# Minibinder designs against a Bacteroidota RluA family pseudouridine synthase

Target sequence: MQNPEKTLKIIETFKVPLLEKKTRLQDLAPGMFQHIPTKSAVKKALKNKLVKINGISVNSGTFLLGGEIIELYQSNTEKNKPKIDIQLEVVFEDDYLALVNKPAGITVSGNKKWTLENALSSHLKKSSQPDALLNPEPIHRLDHPTSGILLIGKTASSVIQLNKLFENKNIQKTYFAVAIGKMALEGQIDTPIDDKASSTKYKVLATETSEKFDFLNLVVLYPKTGRKHQIRKHLASIGNPILGDSIYCEENKLLKGNGLYLHAASLEFFHPFIQENVLFKATITKKFQRLFPSFRF

Starting binder: MSEELRAFVARRLAQGGASPRIQLLILRALAEQKGFSPEAAEAEARRRLERYRRELRGLDSPSARRLRRRVEEFLRELDAR

Computed backbone of the complex, before any changes:
Amino acid sequence: MQNPEKTLKIIETFKVPLLEKKTRLQDLAPGMFQHIPTKSAVKKALKNKLVKINGISVNSGTFLLGGEIIELYQSNTEKNKPKIDIQLEVVFEDDYLALVNKPAGITVSGNKKWTLENALSSHLKKSSQPDALLNPEPIHRLDHPTSGILLIGKTASSVIQLNKLFENKNIQKTYFAVAIGKMALEGQIDTPIDDKASSTKYKVLATETSEKFDFLNLVVLYPKTGRKHQIRKHLASIGNPILGDSIYCEENKLLKGNGLYLHAASLEFFHPFIQENVLFKATITKKFQRLFPSFRF
Amino acid sequence: MSEELRAFVARRLAQGGASPRIQLLILRALAEQKGFSPEAAEAEARRRLERYRRELRGLDSPSARRLRRRVEEFLRELDAR
């Protein structure tokens, strides 16, 4: 029989300070150890007998008086980790931030289990910076059916600095879309969205004829603002809805089965921590290339 | 203020799970165990939190709001001491 471990290793210790009144271990222990920062992680460590005082396992109801030395032992298991089975391409990662290529058909964040946000910690390395976040944070959002580049903060300072870049419009965003119908080769759409100023510039990069749709246009778009559904609404408002848009495309022009032809292709910004201008690109999905086989993305 | 103290405080403030009151109690205890002045650790915590509060002003994304809420909870606890 294999004996996986003979001796458990202490990985953290904590000396309990003088307490004004006796305190339950469960009330003090969250935040006591870096390796088990949450209430649920603490409960699990206690259940697995990984928390000891003088080599004796303690439970969540143990009272602490002050002066105790509490020992956290190494967990030997990867069992009990939550599993979010989302394949997520990491385009770039450093100690402060990451860029991921969001698949179409998942939500960035929300009250659901299956979100990109909930998958981040299993795909990204923990930052070594002092202000590393327990959970990486998406800085902005993409619509559920939209694919492409998404900026992630890994530290408290990066959340602040990257949010400032978006607030100050100091991030250049580039999208690709497939738009239906005859359209001008370039333009700017300034129609307000939800009574807020909105602006999207675009250029047509290629056009293919289509029996069902008359024309399909490969369009590059440069939104200056980030309103909900902005590119989808703007293109529809000029009579050129996005191929596969189940909300803004009329039923007789709706392509079903291949999703929305909208991709967040790149972000360009000044990286506030390495002090360089950077450009990150997310590989376009194959369905775009199939419609425009001669185009180089 | 030493770079080691600043890093120690930043890591403690980034921890989740416990209330800000308990986190500040732990901050003082761990500071003493590591040879830092508990008062210096609290002063550094206040300085960092006040800087974050200033820098978060006017930011309205979910990530900014979440961080601001936690920063303000800590500052309330520091002010109550």

All structures and effects on binding are computed, and none has been tested experimentally.

## 1. L25E

On this prediction, L25E would make binding weaker. Binder L25, in helix 2, rests against target P17. Glutamate gives up that contact and sits near the like charge of target E20, so lost packing and repulsion may both contribute. The starting binder remains the template, the best design so far.

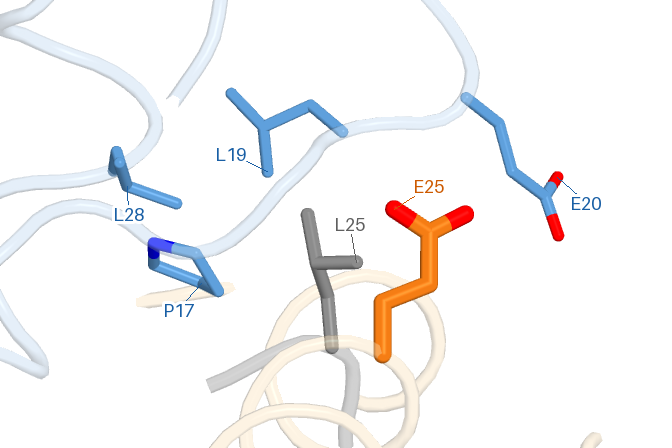
L25E near target P17, L19, E20 and L28, with the old side chain gray, the new one orange and the target's residues blue. Throughout, dashed lines are the polar contacts of just the one model drawn; the text goes by what most predictions agree on, which may be fewer bonds.

## 2. A14L

If A14L is made, binding is likely to be better. In helix 1, alanine lies against target D131, whereas leucine only grazes target L134 and A156. The benefit may be indirect, since binder Q15 gains hydrogen bonds to target K126 and the P130 backbone, plus contact with A132. A14L joins the template.

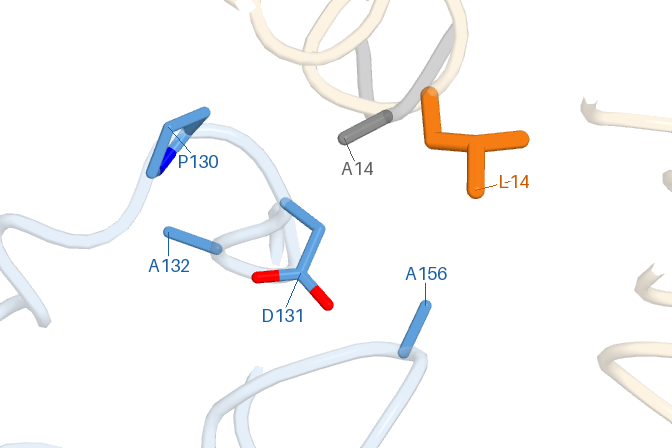
A14L with target P130, D131, A132 and A156.

## 3. L59Q

The L59Q variant is predicted to lose much of its affinity. Binder L59, in the loop between helices 3 and 4, nestles against target N163, K164 and E167. With glutamine, the model finds no reliable placement for the binder. These polar target residues may offer their aliphatic portions to leucine, which stays.

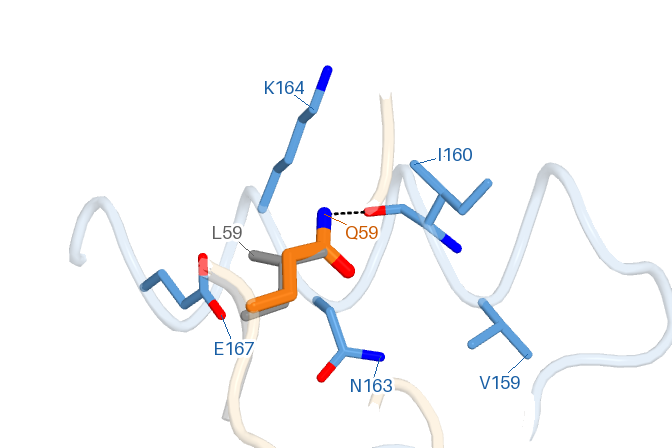
L59Q with target V159, I160, N163, K164 and E167.

## 4. L25A

Modeled engagement of the target wanes with L25A. Leucine reaches target P17, but alanine holds no consistent contact, and binder Q15 loses its bond to the target P130 backbone. Since no charge is introduced, removing nonpolar bulk seems costly in itself. The template keeps L25.

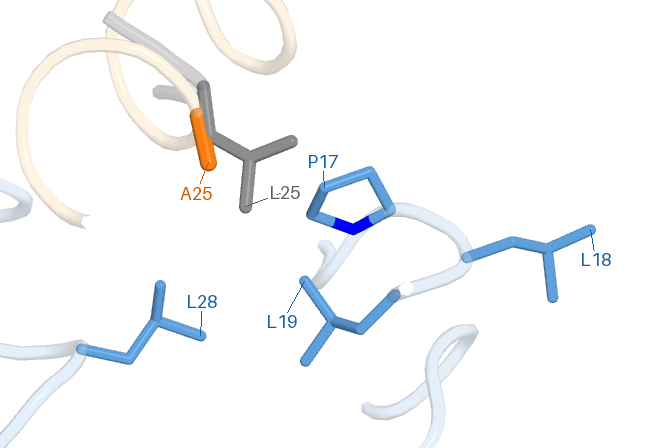
L25A with target P17, L18, L19 and L28.

## 5. I22E

I22E appears to have little effect on predicted binding. At this helix 2 position, both isoleucine and glutamate lean on target L28. Glutamate's methylene groups may supply enough nonpolar surface to stand in. The template is unchanged.

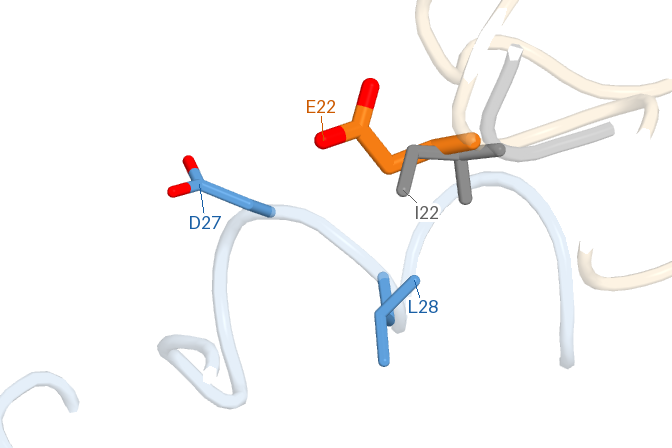
I22E with target D27 and L28.

## 6. Q33Y

Checked in silico, Q33Y looks like a major downgrade. Binder Q33, in helix 2, hydrogen-bonds to the backbone of target K15, while the tyrosine design has no dependable bound arrangement. The rigid ring may be unable to reproduce the amide's reach and bonding geometry. Q33 stays.

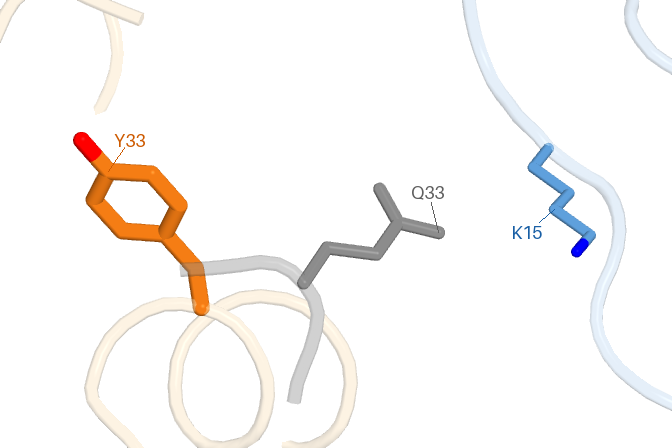
Q33Y beside target K15, with the variant laid onto the earlier design's pose.

## 7. Q23E

On this prediction, Q23E would make binding much weaker. Either side chain merely brushes target P30 and G31 from helix 2, so local contacts do not explain the drop. Elsewhere, binder Q15 loses its hold on target A132 and the P130 backbone, and binder R66 no longer packs with target E137. The replacement is dropped.

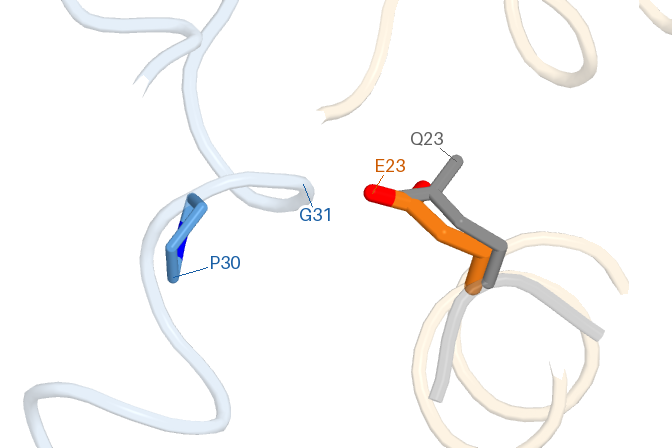
Q23E with target P30 and G31.

## 8. R11V

If R11V is made, binding is likely to be far poorer. Binder R11, in helix 1, both packs against target P130 and forms a backbone-to-backbone hydrogen bond with it. Valine keeps only the bond, and binder Q15 loses its own bond to P130. A short, branched side chain probably cannot cover the proline as arginine does. R11 is retained.

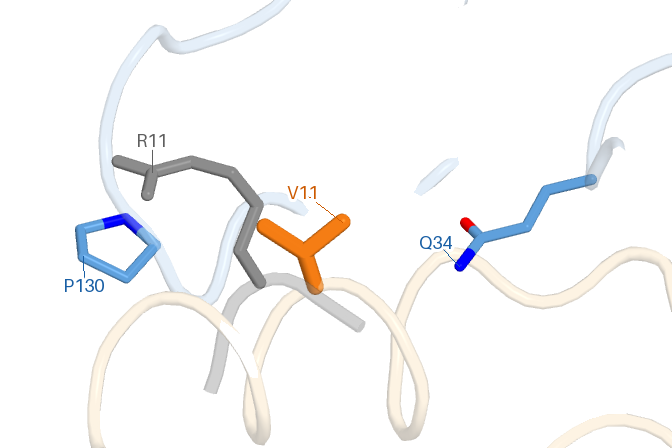
R11V with target Q34 and P130, with the old binder laid onto the new pose.

## 9. A64V

The A64V variant gains affinity in the model. Alanine in helix 4 scarcely reaches target V159 and N163, while valine settles against N163, plausibly filling a small gap. Binder L14 also gains a backbone hydrogen bond with target L134, and binder Q15 adds packing with target K126. The template now carries A14L and A64V.

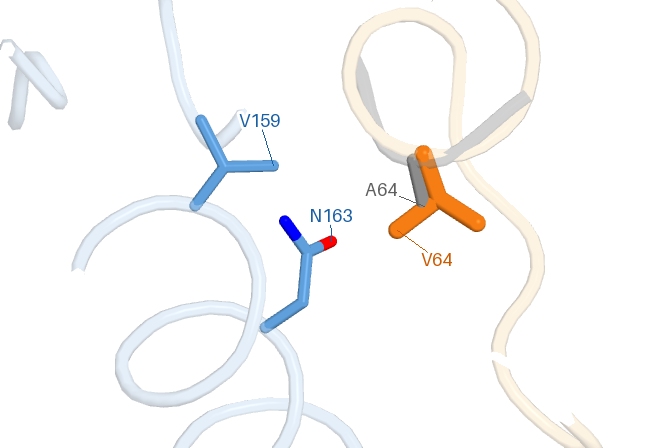
A64V with target V159 and N163.

## 10. S19P

Predicted engagement persists essentially unchanged with S19P. In the loop before helix 2, neither serine nor proline makes lasting contact with the target, which may explain the tolerance. Some contacts elsewhere lapse, including binder L14's bond with target L134, at no evident cost. The template keeps serine.

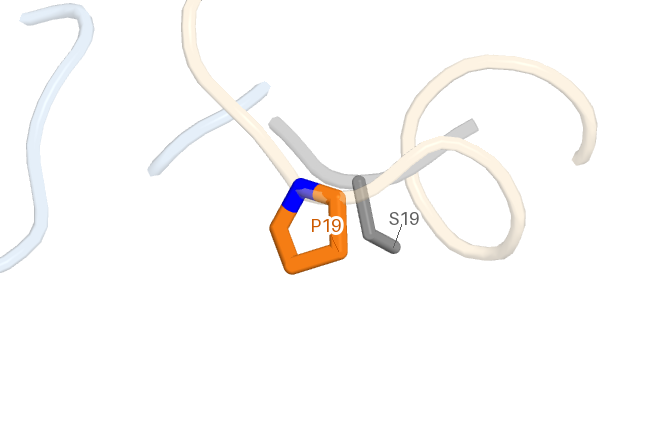
S19P, with no target residue close enough to be drawn.

## 11. Q15A

Q15A appears to impair modeled binding. From helix 1, glutamine hydrogen-bonds to target K126 and the P130 backbone and lies against K126 and A132. Alanine has neither the amide nor the length, and only skims target P37, A132 and L134. Losing this network is the likely cause, and Q15 stays.

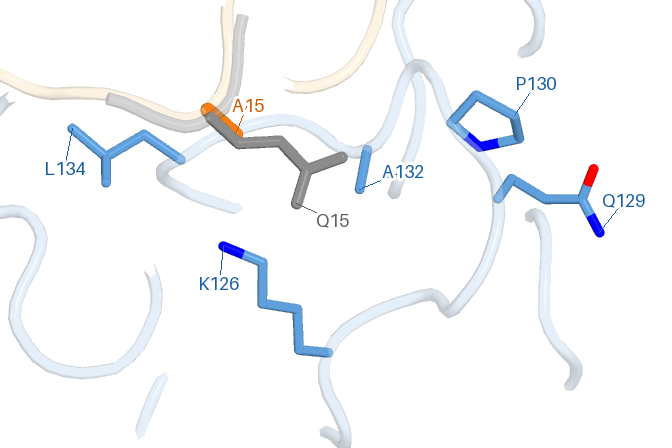
Q15A with target K126, Q129, P130, A132 and L134.

## 12. L25W

Checked in silico, L25W looks like a wash. Binder L25 now meets target P17 and L19. Tryptophan keeps both and adds target L28, but binder I26 loses L28, so the ring may simply redistribute the packing. Alongside L25E and L25A, this suggests that a sizeable hydrophobe suits the position. The template retains leucine.

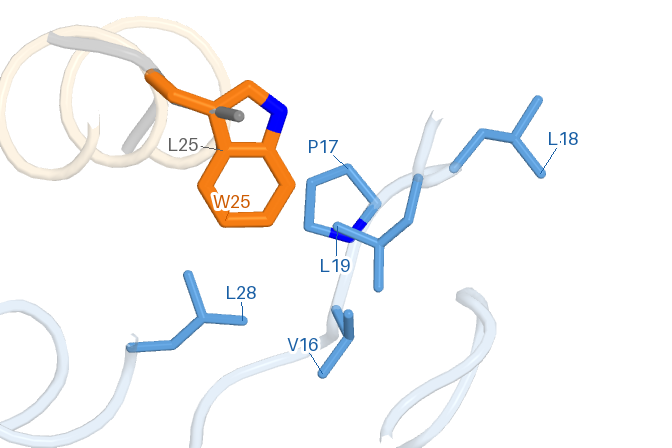
L25W with target V16, P17, L18, L19 and L28.

## 13. V64I

On this prediction, V64I would make binding weaker. Isoleucine touches target N163 just as valine does, but binder L67 loses target V159, and binder L14 and Q15 lose the contacts that arrived with A64V. The extra carbon may shift the binder slightly, implying a narrow size preference. V64 stays.

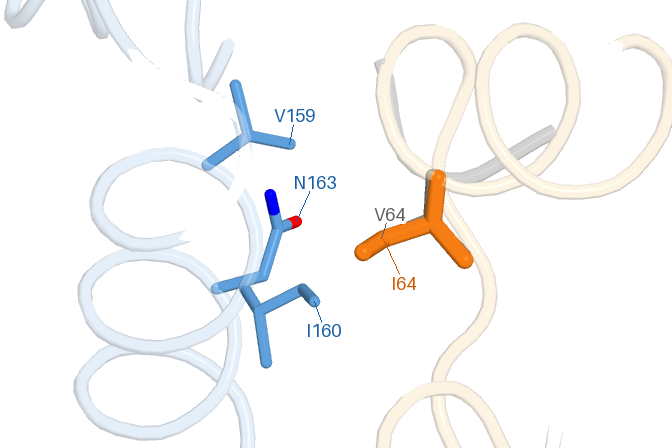
V64I with target V159, I160 and N163.

## 14. I22N

If I22N is made, binding is likely to be much poorer. Asparagine keeps isoleucine's contact with target L28 and adds a hydrogen bond to the target D27 backbone, while binder L25 loses target L19 and binder L14 loses its bond with target L134. Polarity alone is no explanation, since glutamate is tolerated. Asparagine's shorter chain or low helix propensity may be responsible. I22 is kept.

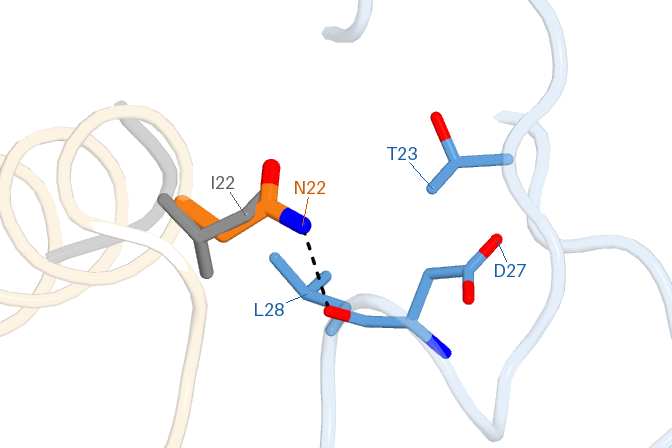
I22N with target T23, D27 and L28.

## 15. R12Q

The R12Q variant is predicted to gain affinity. Arginine in helix 1 hydrogen-bonds to the backbone of target G31, which glutamine hardly reaches. Binder L14, however, comes to rest against target A156. Giving up a long, charged side chain may let the helix seat better, though the contacts leave the cause uncertain. R12Q joins the template.

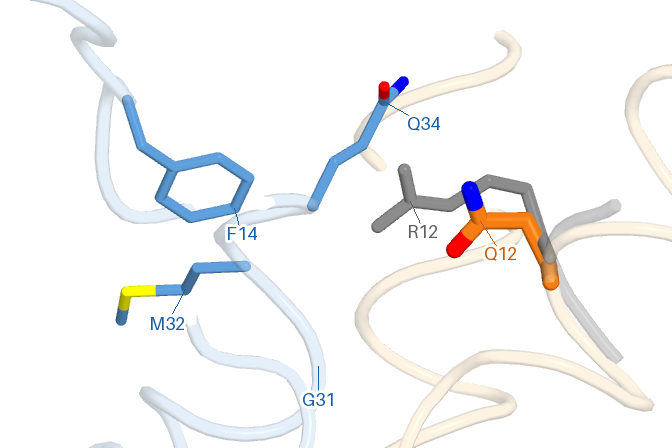
R12Q with target F14, G31, M32 and Q34.

## 16. A18N

Computed engagement of the target wanes sharply with A18N. Alanine, in the loop after helix 1, lightly touches target D27, P30 and G31. Asparagine presses against P30 and hydrogen-bonds to its backbone, but binder Q15 loses its bonds to target K126 and P130, and binder L14 loses target A156. The new contact may pull helix 1 out of place. A18 stays.

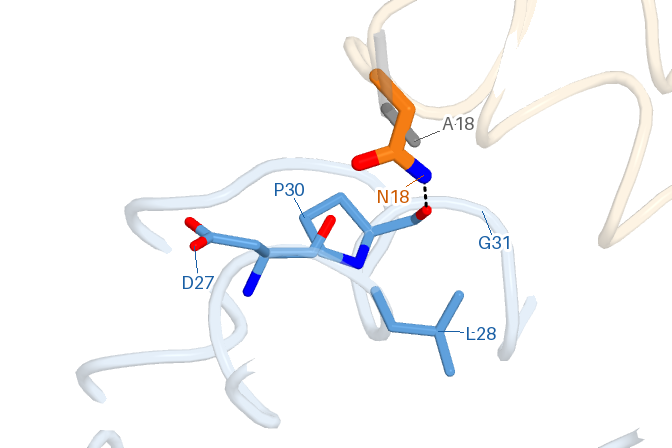
A18N with target D27, L28, P30 and G31.

## The best design and what the target favors

The best design combines R12Q, A14L and A64V. It is predicted to bind far better than the starting binder, with a confidently modeled interface.

Final binder: MSEELRAFVARQLLQGGASPRIQLLILRALAEQKGFSPEAAEAEARRRLERYRRELRGLDSPSVRRLRRRVEEFLRELDAR

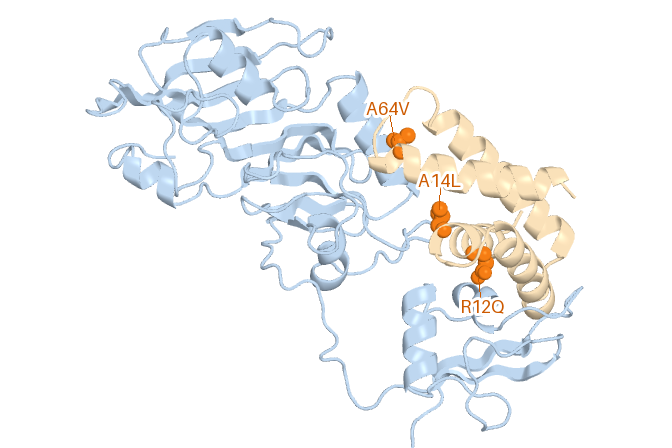
The final complex, with the target pale blue, the binder pale orange and the side chains that differ from the start as orange spheres.

Along helix 1, the predictions favor a firm grip on the target loop from K126 to A132. That calls for a long side chain at binder position 11 to cover target P130, leucine at 14 against target D131 and A156, and glutamine at 15 to bond with target K126 and P130. Glutamine is preferred to arginine at 12.

On helix 2, the models favor a large hydrophobe at 25 against target P17 and glutamine at 33 for the target K15 backbone. Position 22, against target L28, accepts isoleucine or glutamate. Binder I26 and L30 cover target F14, although neither is varied here.

At the target helix spanning A156 to E167, the predictions favor leucine at binder position 59 and valine at 64, ahead of both alanine and isoleucine. Other contacts are present but unprobed: binder Y52, E55, L56 and L67 gather around target I160, binder S61 and S63 hydrogen-bond to target N163, and binder R66 forms salt bridges with target E117 and E137.

The predictions argue against glutamate at binder positions 23 and 25, shortening the side chains at 11, 15 or 25, tyrosine at 33 and glutamine at 59. They also disfavor asparagine at 18 and 22, where a new hydrogen bond to the target backbone comes with lost contacts elsewhere and much weaker modeled binding.